Biochemist: Which surface of this acyl carrier protein does the nanobody cover? Here are the two starting chains, numbered sequentially from the first residue shown.
Target, an acyl carrier protein from Actinomycetota: MRKKGELVSDHTYEDRLAIREALQQFGRLNRPVAQLSDDSDLFAVGFTSHATVNVMLAIEDALDIEFPDELLNRSTFASIDSLAGAVQLSRGQL
Starting nanobody: QVQLVESGGGLVQAGGSLRLSCAASGSNFSNYVMGWYRQAPGKQRELVAAIASTDITLYADSVKGRFTLSRDNAKNTVYLQMNSLKPEDTAVYYCNVRAYYSYWGQGTQVTVSS

Predicted structure:
């Protein structure tokens, strides 16, 4: 069936809020997450490979999703924007 | 009304290339996941590639390294560049947008001969 769907329903705010909370709690960044734009390079502000696992798990738990293995790479964790894209793709898996 | 129009399918020899396009109209989809699924006769529809609103991409294992998905938000269009095509890539390819509802194109046939 071709759906006559509405384009206003998305999870953009919820996803980015969960990402920012996870980064604040587990990212070990060298500045407050509130000072970052969504396109800020997280690795440039102290995000380490070790912290990415904890941030990923926090996002998965908060949003009840599971990141596909194919997205578990450095570029996915480079910014709030890239993390939001990974969340969008992970929701579409379901 | 939302419409998705696929183009670029056809018959190609193994090892060849095709570029699929999906032009969306009726709304702006820059904030949503867009992508391609395919269905071979007698098989379930499967994901080929999807691109997030922030351009992060996901590929099926069977197409990684051979297919590249991109989007042009100004044209409300996604492109699937398919290289090194194999007979097992033969299928109807469907454009998809994941908004509140899933929207699907009518499909375009890709046939890869040996």

Structural biologist: The surface joins two parts of the target. One is helical, running from Glu70 and Leu71 through Asp81, Ser82, Gly85 and Ala86 to Gln88 and Leu89. The other is loop: Lys3 to Val8 near the start of the chain, and Gln93 and Leu94 near its end. So greasy leucines sit among charged and polar groups. Structures and binding effects alike are computed here, not measured. The starting nanobody has no reliably modelled pose, so its own contacts can't be read.

Biochemist: Is a gain, a loss or no change predicted from Phe29→Ala + Ala52→Met, in CDR1 and CDR2?

Structural biologist: Neither old residue has a readable contact. A loss is predicted. The variant has no trustworthy pose either, so the contacts can't say why, or which mutation matters. The start remains the best design so far.

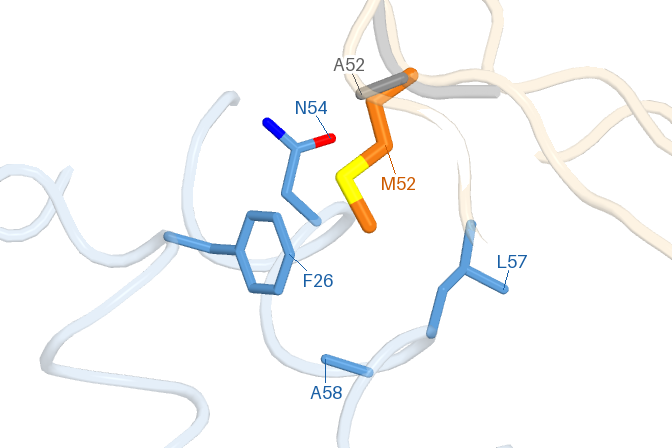
Ala52→Met, with the old side chain gray, the new one orange and the target's Phe26, Asn54, Leu57 and Ala58 blue; the old binder is laid onto the new pose. Dashes in these pictures mark polar contacts in a single prediction; only those that persist from model to model count as bonds in the text.

Biochemist: I would like to know how the Ser27→Thr + Asn28→Asp + Ala52→Pro + Leu58→Pro variant compares with the best design so far in predicted affinity. The first two are in CDR1, the others in CDR2.

Structural biologist: Again, the old contacts are unreadable. The variant is predicted to fall short of the reference. With four mutations and no dependable pose, the cause stays open. None is kept.

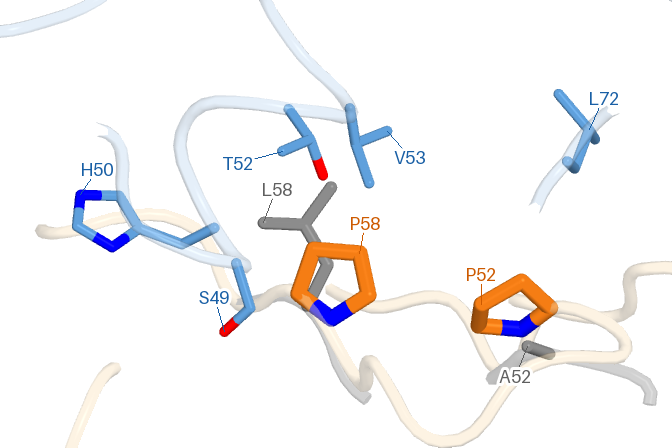
Leu58→Pro and Ala52→Pro, with the target's Ser49, His50, Thr52, Val53 and Leu72; the old binder is laid onto the new pose.

Biochemist: Does Tyr100→Glu + Tyr103→Ile, both in CDR3, leave predicted binding intact?

Structural biologist: The two tyrosines had no readable contacts. Yes, and the variant is predicted to improve it, so both mutations carry forward. The pose can now be read, but it explains little: Glu100 holds no steady contact with the target, and Ile103 only grazes the target's Leu7.

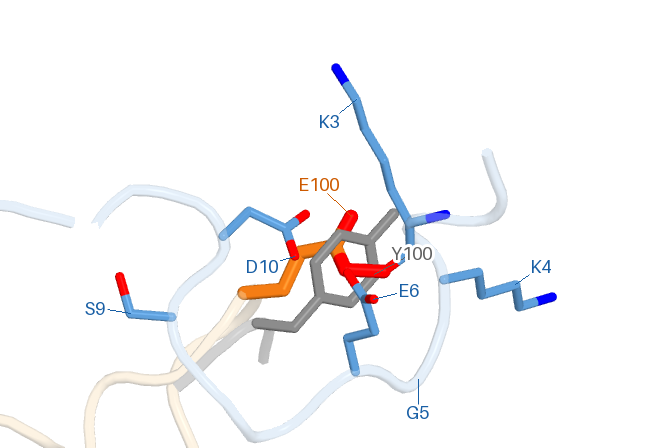
Tyr100→Glu, with the target's Lys3, Lys4, Gly5, Glu6, Ser9 and Asp10.

Biochemist: Say whether Thr54→Pro + Ile103→Tyr raises predicted binding. The second puts the original tyrosine back.

Structural biologist: In CDR2, Thr54 rests against the target's Asp81; in CDR3, Ile103 has that light touch on Leu7. It does, by prediction, and both mutations are kept. Pro54 now lies against Asp81 and Ser82, while Tyr103 has only a slight contact with Lys3. The pose shifts too: Glu100 pairs backbone to backbone with Val8 and Tyr101 settles on Leu7, while Ser53 loses its hydrogen bonds to Gln88. The rigid proline may suit this loop, but the two mutations can't be separated.

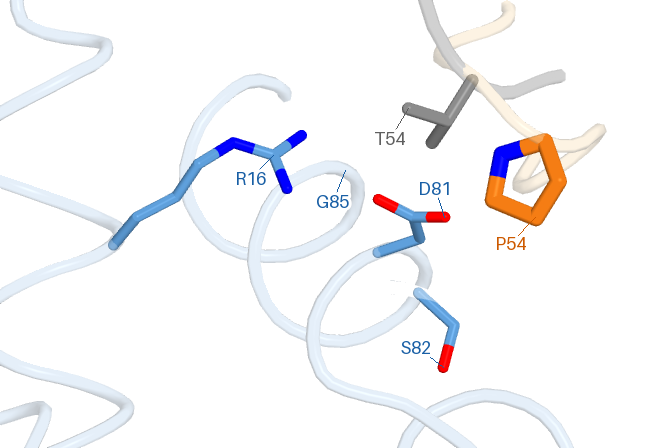
Thr54→Pro, with the target's Arg16, Asp81, Ser82 and Gly85.

Biochemist: Is Val33→Tyr + Thr57→Tyr predicted to be harmful or helpful to the complex?

Structural biologist: Val33, in CDR1, sits against the target's Gln88. Thr57, in CDR2, lightly touches Glu70, Leu71 and Leu89. Harmful, and by a large margin in the prediction. The variant has no dependable pose. Tyrosine is much bulkier than valine or threonine, so crowding is a plausible cause, though at which position is unclear. The best design so far is unchanged.

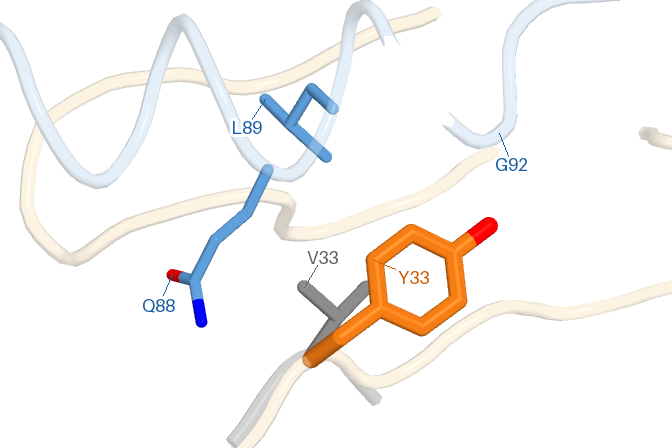
Val33→Tyr, with the target's Gln88, Leu89 and Gly92; the variant is laid onto the earlier design's pose.

Biochemist: Is the Ala50→Leu + Leu58→Phe + Arg98→Asn + Tyr103→Asp variant a predicted improvement over the best design so far?

Structural biologist: In CDR2, Ala50 grazes Leu89 and Leu58 nestles against Pro68, Glu70 and Leu89. In CDR3, Arg98 brushes Gln88, Leu89, Arg91 and Gly92, and Tyr103 lightly meets Lys3. No, it's a large step backward in the prediction. The new contacts can't be read. Larger side chains at 50 and 58 may crowd the leucine patch, but four mutations share the result. None is kept.

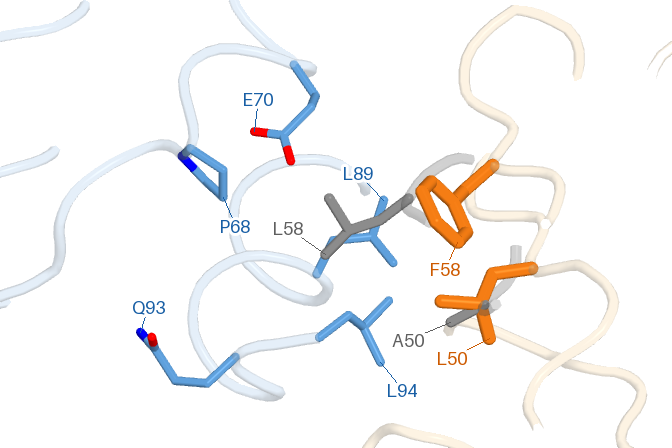
Leu58→Phe and Ala50→Leu, with the target's Pro68, Glu70, Leu89, Gln93 and Leu94.

Biochemist: What is predicted from Ala50→Asn + Ser53→Tyr + Pro54→Leu + Tyr101→Thr: gain, loss or no change?

Structural biologist: Ala50 grazes Leu89, Ser53 lightly touches Asp81 and Gly85, and Pro54 lies on Asp81 and Ser82, all from CDR2. In CDR3, Tyr101 covers Lys4 and Leu7. Loss, in the prediction. Asn50 and Leu54 keep the old contacts, and Tyr53's backbone gains a hydrogen bond to Gln88. But Thr101 has no steady contact, and the backbone pairing of Glu100 with Val8 and Ser102 with Glu6 disappears. Losing the broad aromatic ring at 101 is a likely contributor, not a proven one. The reference stands.

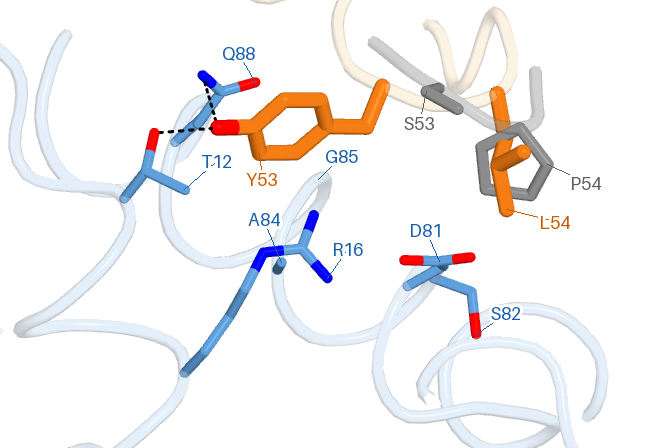
Ser53→Tyr and Pro54→Leu, with the target's Thr12, Arg16, Asp81, Ser82, Ala84, Gly85 and Gln88.

Biochemist: How does the Ile51→Arg + Tyr101→Asp variant compare with the best design so far in predicted affinity?

Structural biologist: Ile51, in CDR2, just reaches Leu89, and Tyr101 again covers Lys4 and Leu7. The variant is predicted to fall far short of the reference, with no reliable pose. Aspartate can't replace the tyrosine's greasy surface over Leu7, which may matter, but Ile51→Arg could be equally to blame. Neither is kept.

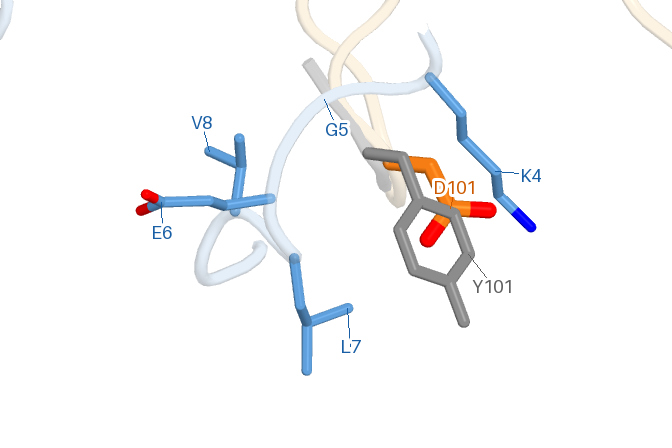
Tyr101→Asp, with the target's Lys4, Gly5, Glu6, Leu7 and Val8; the variant is laid onto the earlier design's pose.

Biochemist: Does Asn31→Arg + Tyr59→His + Arg98→Lys + Ser102→Asp leave predicted binding intact?

Structural biologist: Asn31, in CDR1, skims Gln88. In CDR2, Tyr59's backbone hydrogen-bonds to Glu70. In CDR3, Arg98 has only light contacts around Gln88 to Gly92, and Ser102 pairs through its backbone with Gly5 and Glu6. Yes, and the predicted improvement is large; all four carry forward. Arg31 still only skims Gln88. His59 keeps the backbone bond and adds another hydrogen bond to Glu70. Lys98's side chain bonds to the backbone of Gln93 and lies on Leu94. Asp102 keeps its pairing and settles against Gly5 and Val8. These added polar contacts probably help, but the credit can't be divided.

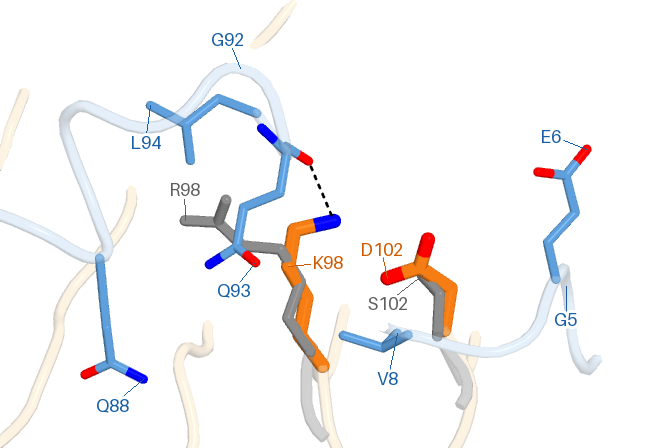
Ser102→Asp and Arg98→Lys, with the target's Gly5, Glu6, Val8, Gln88, Gly92, Gln93 and Leu94.

Biochemist: Say whether Val33→Leu + Pro54→Glu + Ala99→Lys + Tyr101→Lys raises predicted binding.

Structural biologist: Val33 rests on Gln88 and Leu89, Pro54 on Asp81 and Ser82, and Tyr101 on Lys4, Glu6 and Leu7; Ala99, in CDR3, grazes Val8. It doesn't; it is predicted to lower it greatly. No pose can be trusted. Glu54 would put a negative charge near Asp81, a possible source of repulsion, but any of the four could be responsible. All are dropped.

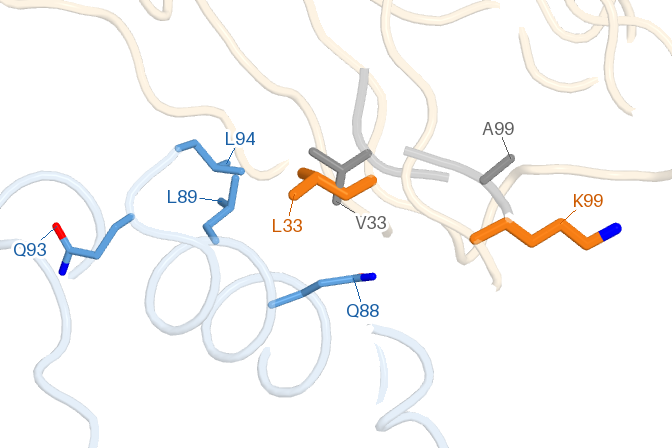
Val33→Leu and Ala99→Lys, with the target's Gln88, Leu89, Gln93 and Leu94.

Biochemist: Is Ile51→Thr + Lys98→Ser predicted to be harmful or helpful?

Structural biologist: Ile51 grazes Leu89, while Lys98 bonds to Gln93's backbone and covers Leu94. Harmful, with a large predicted loss and no dependable pose. Serine is probably too short to replace lysine's contacts, though Ile51→Thr may share the blame. The best design so far keeps both old residues.

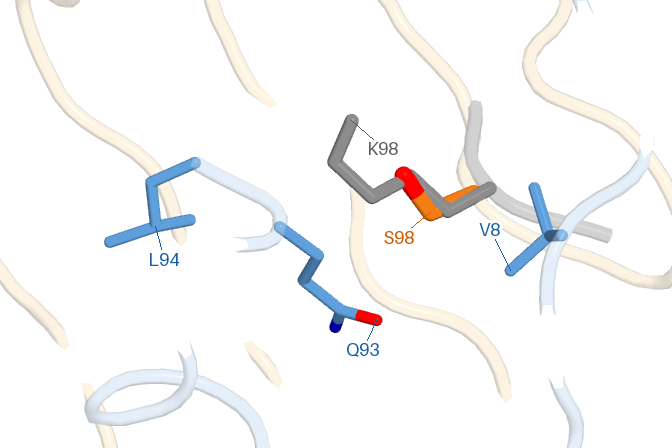
Lys98→Ser, with the target's Val8, Gln93 and Leu94; the variant is laid onto the earlier design's pose.

Biochemist: Is the Pro54→Tyr + Glu100→Ile variant a predicted improvement?

Structural biologist: Pro54 lies on Asp81 and Ser82, and Glu100 pairs with Val8 through its backbone. No, it's a large step backward in the prediction. Yet Tyr54 hydrogen-bonds to Asp81, Ile100 keeps its pairing, and Arg31 and Ser53 gain backbone bonds to Gln88. Leu58 does lose Leu71, and Trp104 loses its backbone pairing with Lys3, but the contacts don't account for so large a drop. The reference stays.

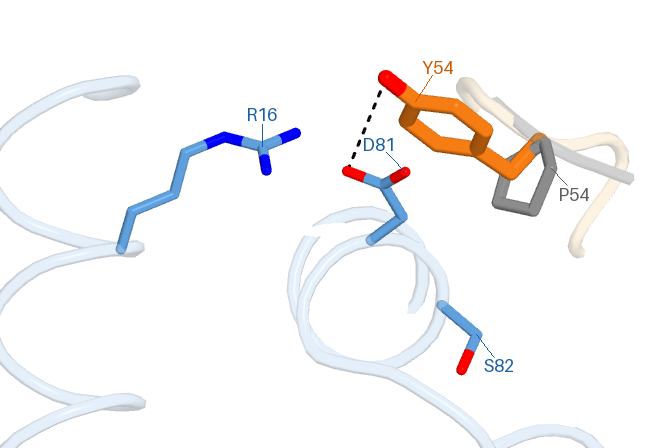
Pro54→Tyr, with the target's Arg16, Asp81 and Ser82.

Biochemist: Gain, loss or no change predicted from Arg31→Val + Ala50→Ile + Leu58→Met + Glu100→Asp?

Structural biologist: Arg31 skims Gln88, Ala50 rests on Leu94, Leu58 fills in against Pro68, Glu70, Leu71 and Leu89, and Glu100 pairs with Val8. Loss, and a large one by prediction. Met58 keeps every contact, but Val31 has none that is steady, Ile50 moves to Leu89, and Asp100 swaps its pairing for a light touch on Leu7. Around Leu94, the framework residues Tyr37 and Leu47 lose their packing, and Lys98 loses its bond to Gln93. The bulkier Ile50 may be crowding that corner. Nothing is kept.

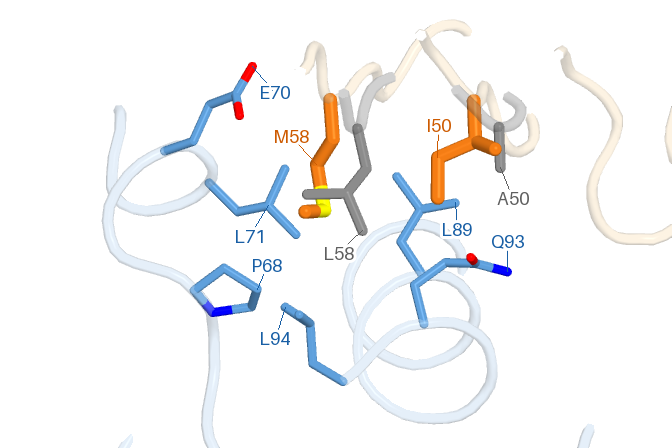
Leu58→Met and Ala50→Ile, with the target's Pro68, Glu70, Leu71, Leu89, Gln93 and Leu94.

Biochemist: How does the Ala50→Tyr + Pro54→Arg + Ile56→Asp + Asp102→Glu variant compare with the reference in predicted affinity?

Structural biologist: Ala50 and Pro54 have the contacts just described. Ile56, in CDR2, lies on Ser82, Gly85, Ala86 and Leu89; Asp102 pairs with Gly5 and Glu6 and sits against Gly5 and Val8. The variant is predicted to fall far short, without a reliable pose. A charged Asp56 suits the greasy Ala86 and Leu89 poorly, a likely but not isolated cause. The old residues stay.

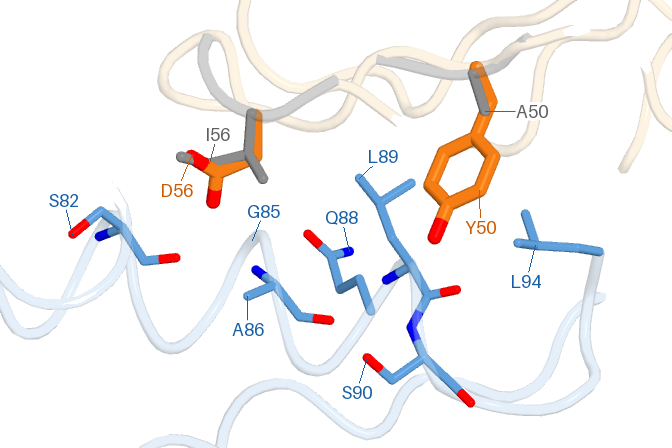
Ile56→Asp and Ala50→Tyr, with the target's Ser82, Gly85, Ala86, Gln88, Leu89, Ser90 and Leu94; the variant is laid onto the earlier design's pose.

Biochemist: Does Ala52→Gln + Lys98→Thr leave predicted binding intact?

Structural biologist: Ala52, in CDR2, rests on Gly85 and Leu89; Lys98 holds Gln93 and Leu94. No, it is predicted to impair binding severely. Gln52 keeps only Gly85, and Thr98 lightly touches Ser9, Thr12 and Gln88 instead. The pose shifts: Arg31 forms a salt bridge with Asp38 but also nears the like-charged Arg16, and Pro54 loses Asp81 and Ser82. Threonine's shorter side chain probably can't do lysine's job. Neither mutation is kept.

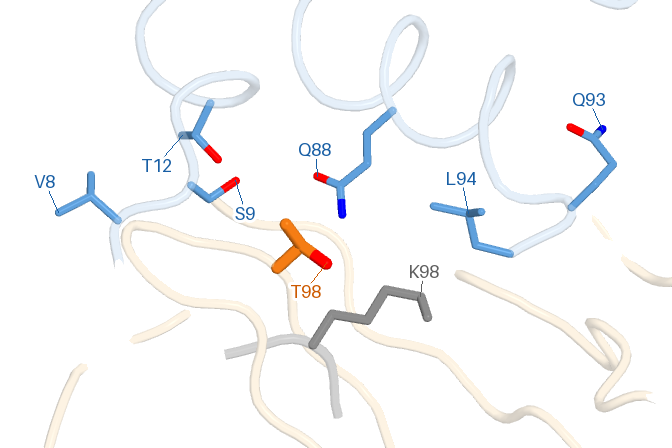
Lys98→Thr, with the target's Val8, Ser9, Thr12, Gln88, Gln93 and Leu94.

Biochemist: Say whether Pro54→Arg + Ile56→Val raises predicted binding.

Structural biologist: Pro54 rests on Asp81 and Ser82, and Ile56 on Ser82, Gly85, Ala86 and Leu89. It doesn't; a large drop is predicted. Arg54 finds no steady contact, even with Asp81 nearby, and Val56 keeps only Ser82 and Ala86. Valine is smaller than isoleucine, which probably explains its lost contacts, but not how much each mutation costs. Both are dropped.

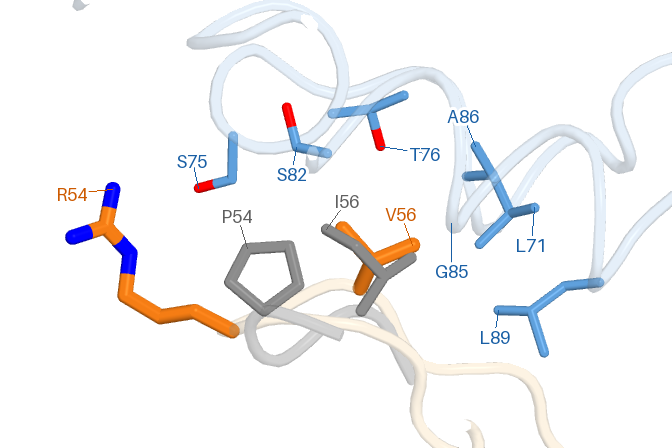
Ile56→Val and Pro54→Arg, with the target's Leu71, Ser75, Thr76, Ser82, Gly85, Ala86 and Leu89.

Biochemist: Which design comes out best, and what does this target want from a binder?

Structural biologist: The best is the one that gained Arg31, His59, Lys98 and Asp102 on top of Pro54 and Glu100. It is predicted to bind far better than the start, in a confidently modelled pose.
Best nanobody: QVQLVESGGGLVQAGGSLRLSCAASGSNFSRYVMGWYRQAPGKQRELVAAIASPDITLHADSVKGRFTLSRDNAKNTVYLQMNSLKPEDTAVYYCNVKAEYDYWGQGTQVTVSS

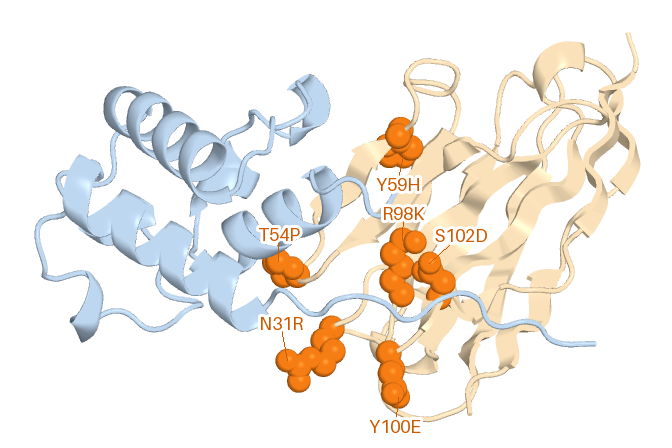
The whole complex, target pale blue and binder pale orange, with the side chains that differ from the start as orange spheres.

Structural biologist: For the helical surface, the predictions favor a compact, greasy CDR2. Ile56 and Leu58 cover the ground from Pro68 to Leu89, and small alanines at 50 and 52 fit near Leu89 and Leu94. Every variant that replaced either alanine is predicted to be worse, always alongside other mutations. Val33 also looks best left alone, since both larger replacements came with losses. Pro54 is favored beside Asp81 and Ser82; leucine, glutamate, tyrosine and arginine there all appear in losing variants. His59 adds a polar hold on Glu70.

For the loops, CDR3 needs polar and aromatic groups in set places. A long lysine at 98 reaches Gln93 and Leu94, where serine and threonine fare badly. An aromatic tyrosine at 101 covers Lys4 and Leu7, and Asp102 sits by Gly5 and Val8. Backbone pairing with Lys3, Gly5, Glu6 and Val8 is worth protecting. What to avoid, on these predictions, is bulk at 33 or 50, charge at 56, and short side chains at 98. Because every variant combined mutations, these remain well-supported guesses about single positions, and testing them one at a time would sharpen them.